The target is a bacterial antibiotic biosynthesis monooxygenase, or possibly one domain of it. The site spans a helix and the neighboring strands and loops.

Target sequence: MAVRVFIEREIDPGNEIKLHNLLLKLRAKAIQARGYISGQTLRSVDDPNRFLVISTWNSLEEWRNWENDPDRKAIQEEIDKLLRVPSRVSVYVYE

Starting minibinder, 93 residues: MSVEERLDEYVASLENVNLIEDGEIPYESYEYIDELDDLLYALYKSEPKEKAKKILIKIIEKYSNEEVLGALGMFIGVALGDDRYLSLFEKFQ

All structures are computed, and calculation rather than measurement decides whether a substitution helps, harms or preserves binding. Each variant is made from, and compared with, the baseline, meaning the best design so far.

Problem: What does alanine in place of Ile33 do in the binder's second helix?

Solution: The variant ranks about the same, so the baseline stays. Isoleucine rests against target His20, which alanine hardly reaches, suggesting that this contact is dispensable.

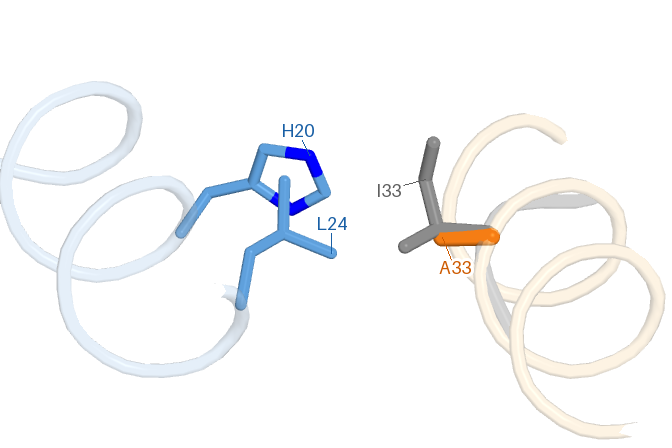
Alanine (orange) in place of Ile33 (gray), with target His20 and Leu24 (blue). The close-ups each come from a single predicted structure, whose polar contacts are dashed; the discussion ignores those that don't recur across predictions.

Problem: How does serine fare in place of the loop residue Ile25?

Solution: It ranks worse. Isoleucine lies against target Glu16, Ile17 and His20, while its backbone hydrogen-bonds to Glu16 and Arg43. The variant has no reliable pose, perhaps because serine is too small and polar to seat the loop.

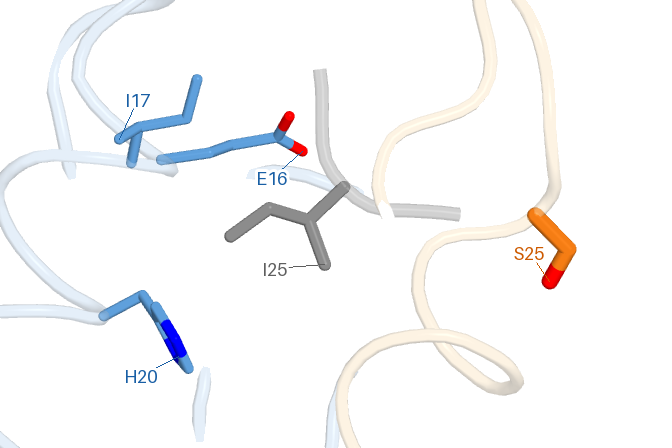
Serine in place of Ile25, overlaid on the baseline pose, with target Glu16, Ile17 and His20.

Problem: What about methionine in place of Phe89, in the fifth helix?

Solution: Predicted binding hardly changes, and phenylalanine stays. Flexible, nonpolar methionine still meets target Asn21 but not Lys25, and binder Met74 loses touch with target Ala28.

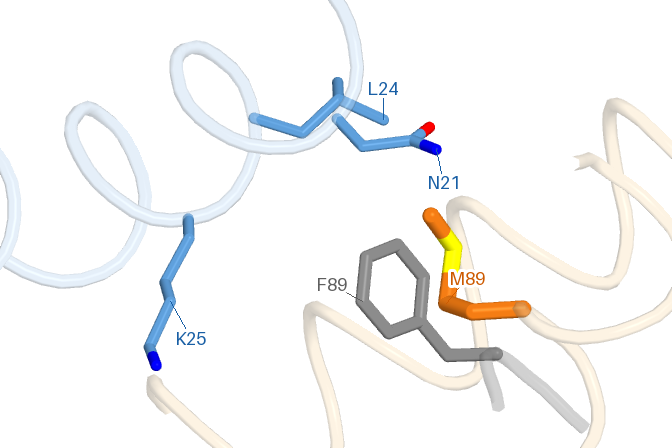
Methionine in place of Phe89, with target Asn21, Leu24 and Lys25.

Problem: And methionine in place of Phe75, in the fourth helix?

Solution: The calculation strongly disfavors it. The ring sits against target Ile31, whereas the variant cannot be placed with confidence. A rigid aromatic surface may be needed here.

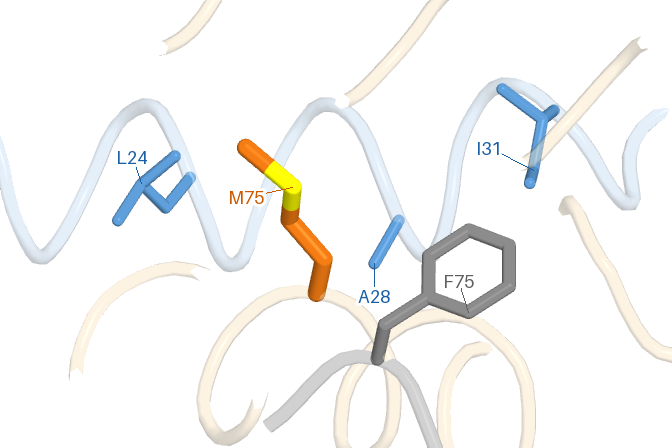
Methionine in place of Phe75, overlaid on the baseline pose, with target Leu24, Ala28 and Ile31.

Problem: What happens next door, with glutamate in place of Met74?

Solution: It is predicted to diminish binding greatly. Methionine nestles among target Leu24, Lys25 and Ala28, and glutamate leaves the pose uncertain. Burying a charge probably costs more than the nearby lysine can repay.

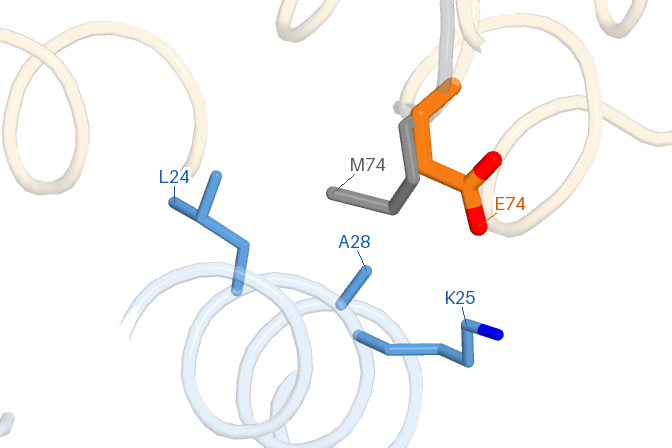
Glutamate in place of Met74, overlaid on the baseline pose, with target Leu24, Lys25 and Ala28.

Problem: How does aspartate do in place of Tyr27, in the second helix?

Solution: It ranks far worse. Tyrosine covers target Arg43, Ser44 and Val45 and hydrogen-bonds to the Ser44 backbone. No dependable pose emerges with aspartate, which presumably lacks the reach to do likewise.

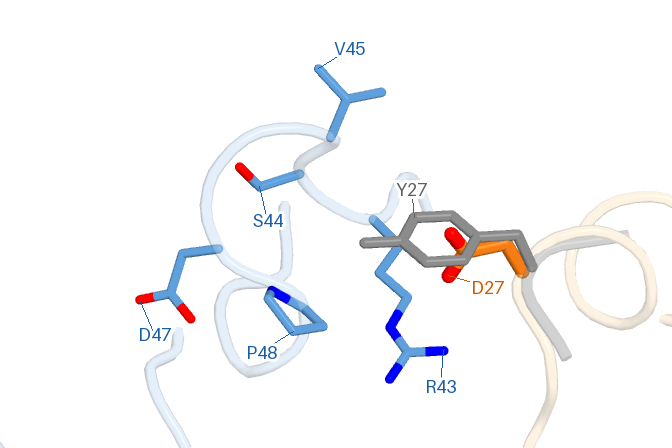
Aspartate in place of Tyr27, overlaid on the baseline pose, with target Arg43, Ser44 and Val45.

Problem: What follows from glutamine in place of Val78, in the fourth helix?

Solution: By the model, the variant is much less likely to bind. Valine fits against target Ala28 and Lys29, its backbone hydrogen-bonding to Gln32. The variant's placement is unresolved, possibly because a long, polar side chain fits poorly.

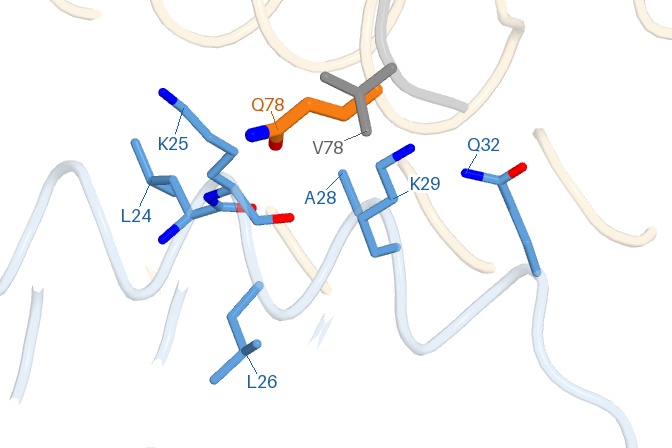
Glutamine in place of Val78, overlaid on the baseline pose, with target Ala28, Lys29 and Gln32.

Problem: What does asparagine in place of Tyr41 do in the second helix?

Solution: It far outperforms tyrosine in silico, giving a new baseline. Both touch target Ile31 and Tyr36, but the hydrogen bond moves from the backbone of Tyr36 to that of Ile37. A compact amide may suit this strand better. Elsewhere, binder Ala79 now meets target Gln32, and binder Phe92 trades packing against target Asn21 for a backbone hydrogen bond.

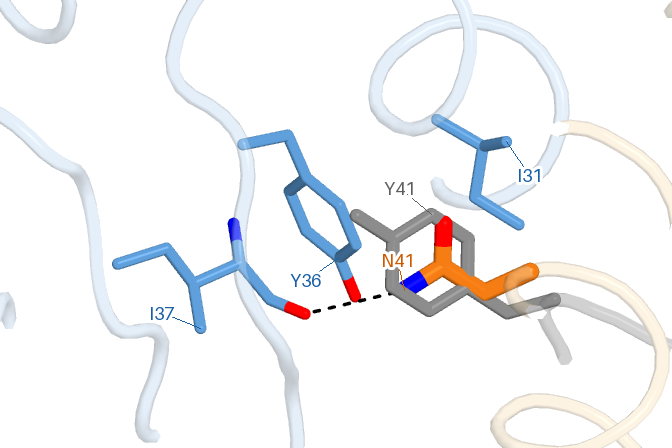
Asparagine in place of Tyr41, with target Ile31, Tyr36 and Ile37.

Problem: What about glutamate in place of Gln93, at the binder's tail?

Solution: It is predicted to boost binding and is kept. Glutamine only grazes target Asn21, whereas glutamate forms a salt bridge with Lys25, the likely source of the gain. Binder Phe89 also picks up contact with that lysine.

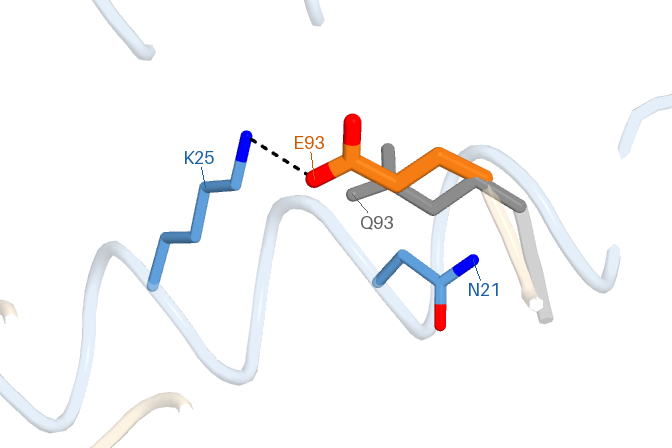
Glutamate in place of Gln93, with target Asn21 and Lys25.

Problem: How does asparagine fare in place of Tyr30, in the second helix?

Solution: It underperforms badly in silico. Tyrosine hydrogen-bonds to target Glu16 and lies across Thr41, Arg43 and Phe51. The variant yields no trustworthy pose, and asparagine is probably too short to span those residues.

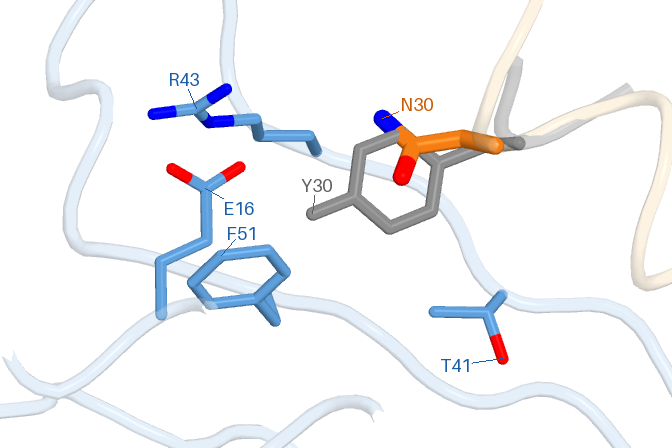
Asparagine in place of Tyr30, overlaid on the baseline pose, with target Glu16, Thr41, Arg43 and Phe51.

Problem: And threonine in place of Tyr44, farther along that helix?

Solution: The variant ranks far worse. Tyrosine leans on target Ile31 and Gln32, while threonine leaves the binder's position in doubt. The ring's broad surface seems to matter.

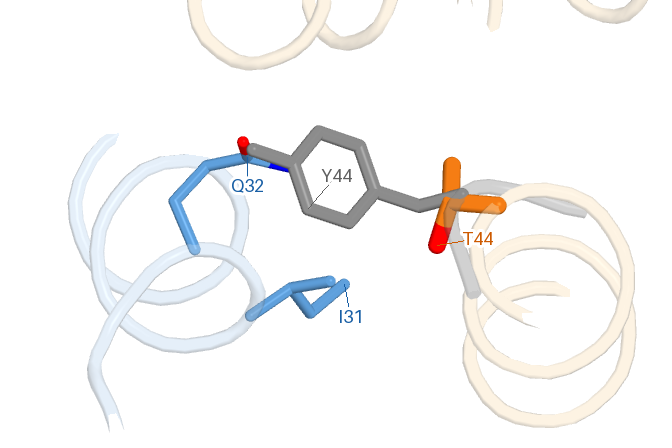
Threonine in place of Tyr44, with target Ile31 and Gln32.

Problem: What happens in the same helix with asparagine in place of Asp34?

Solution: The calculation favors it, and it joins the baseline. Contact with target Gln40 and the hydrogen bond to the Thr41 backbone persist. The salt bridge to target Arg27 disappears, as does binder Asp37's packing against that arginine, so the contacts do not explain the gain.

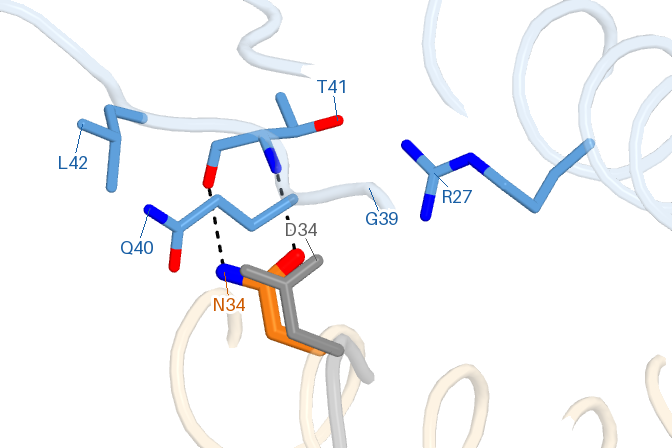
Asparagine in place of Asp34, with target Arg27, Gln40 and Thr41.

Problem: What does glycine do in place of Met74?

Solution: Predicted binding falls sharply. Steady contact with target Leu24, Lys25 and Ala28 vanishes, although binder Phe89 now reaches Leu24. Glycine likely leaves a gap and may loosen the helix.

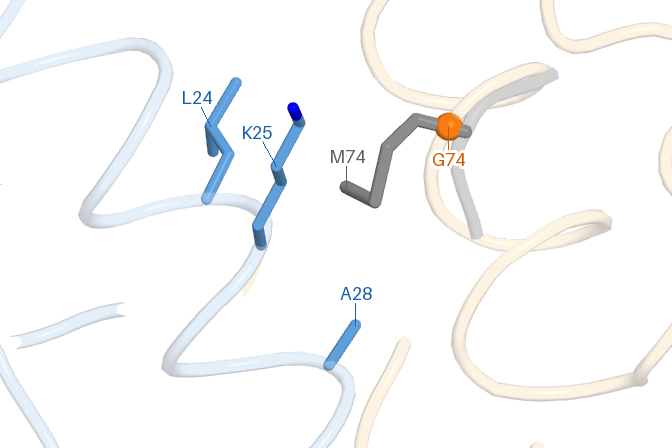
Glycine in place of Met74, with target Leu24, Lys25 and Ala28.

Problem: What about threonine in place of the loop residue Glu24?

Solution: It ranks roughly level and is not kept. Glutamate only brushes target Glu16 and Ile17, while threonine settles against Glu16. Neither that contact nor removing the charge seems to count for much.

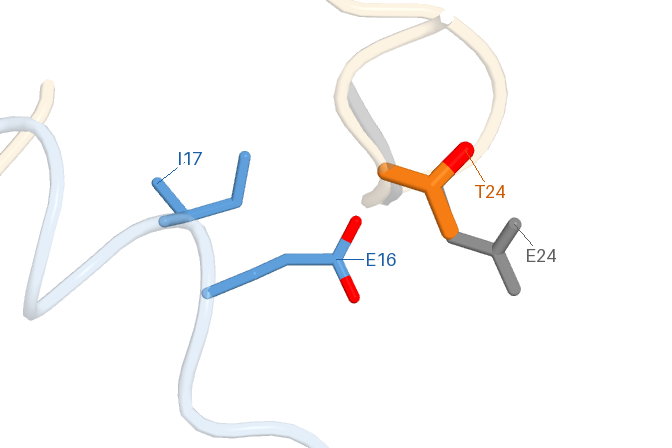
Threonine in place of Glu24, with target Glu16 and Ile17.

Problem: How does methionine do in place of Ala79, in the fourth helix?

Solution: It is heavily disfavored by the calculation. Alanine tucks against target Gln32, and with methionine no convincing pose is found. There may be room only for a small side chain.

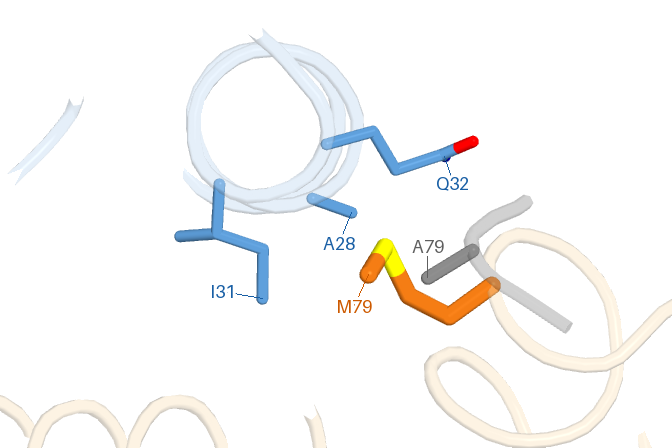
Methionine in place of Ala79, with target Ala28, Ile31 and Gln32.

Problem: What follows from isoleucine in place of Asn41?

Solution: The variant ranks worse. Isoleucine still touches target Ile31 and Tyr36 but cannot hydrogen-bond to the Ile37 backbone, and binder Ala79 leaves target Gln32. New contacts from binder Asp37 to target Arg27, and binder Lys45 to the target Tyr36 backbone, apparently fail to compensate.

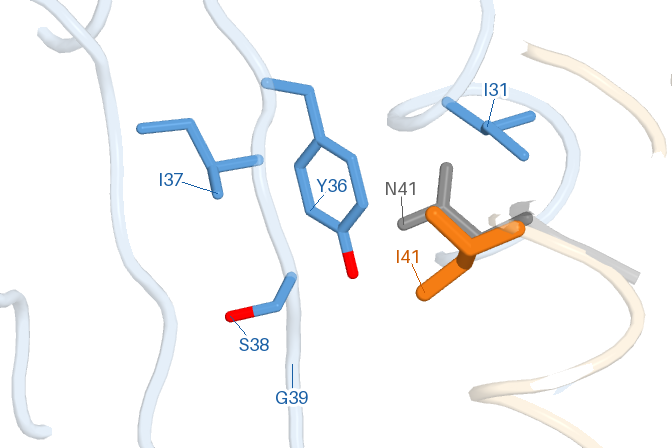
Isoleucine in place of Asn41, with target Ile31, Tyr36 and Ile37.

Problem: What happens with tyrosine in place of Phe89?

Solution: By the model, binding is less likely. Tyrosine keeps contact with target Asn21 and hydrogen-bonds to its backbone, but leaves Lys25, and binder Glu93 loses its salt bridge. Since methionine here gives up Lys25 without penalty, the broken bridge is the likelier cause.

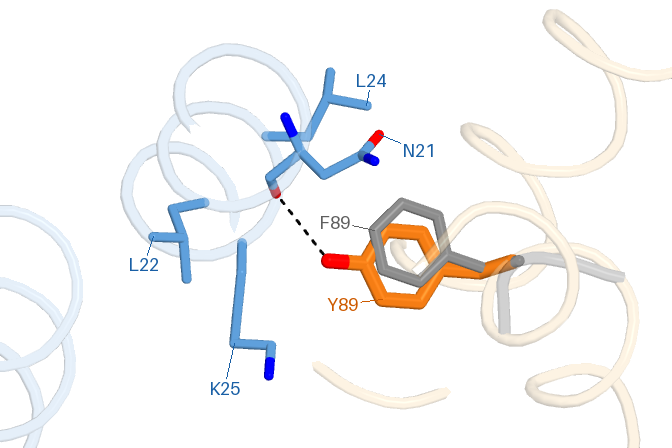
Tyrosine in place of Phe89, with target Asn21 and Lys25.

Problem: How does methionine fare in place of Asp37, in the second helix?

Solution: It ranks better and is kept. A salt bridge with target Arg27 gives way to packing against Leu24 and Arg27, plausibly burying more nonpolar surface. New hydrogen bonds join binder Asn34 to target Arg27 and binder Lys45 to the target Ile31 backbone.

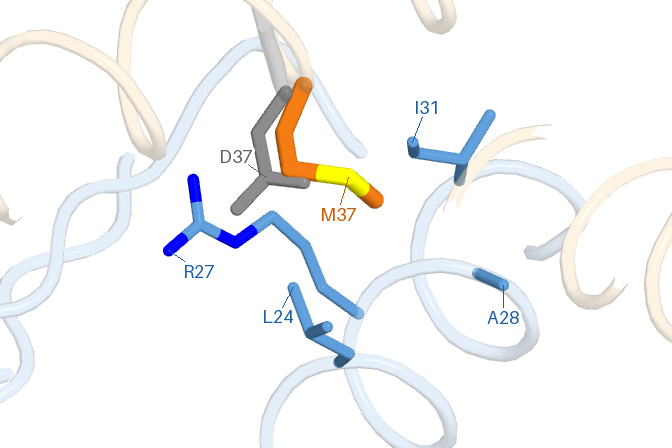
Methionine in place of Asp37, with target Leu24, Arg27, Ala28 and Ile31.

The best design overall carries Asn34, Met37, Asn41 and Glu93. It ranks far better than the start, and its interface is predicted with confidence.

Final sequence: MSVEERLDEYVASLENVNLIEDGEIPYESYEYINELMDLLNALYKSEPKEKAKKILIKIIEKYSNEEVLGALGMFIGVALGDDRYLSLFEKFE

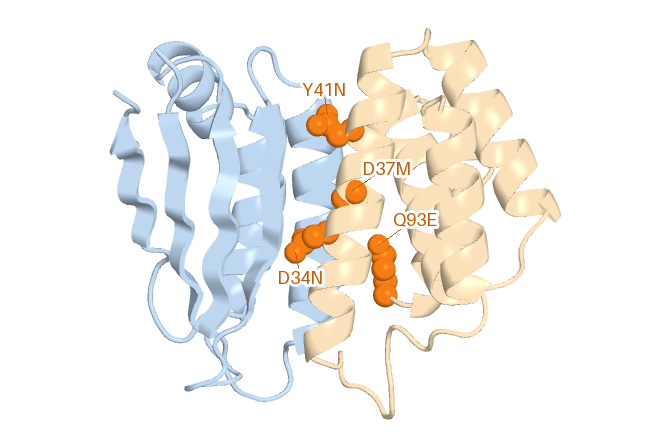
The final complex, with the target pale blue, the binder pale orange and the substituted side chains as orange spheres.

Against this target, the predictions favor a binder that covers the helix face around target Leu24, Ala28, Ile31 and Gln32 with largely nonpolar side chains. That means methionines at binder positions 37 and 74, rings at 44 and 75, and compact residues at 78 and 79. Binder Ile25, Tyr27 and Tyr30 appear to anchor the other end, around target Glu16 and Arg43.

The favored polar contacts are specific: asparagines at binder positions 34 and 41 hydrogen-bond to the target's strand backbone, and binder Glu93 pairs with target Lys25. Binder positions 24 and 33 tolerate the substitutions tried, while 89 accepts methionine but, alongside Glu93, not tyrosine. The calculation disfavors shrinking the anchors, putting charge or polarity at 74 or 78, enlarging 79, and giving up the amide at 41. A salt bridge to target Arg27 appears unnecessary, since neutral partners rank better.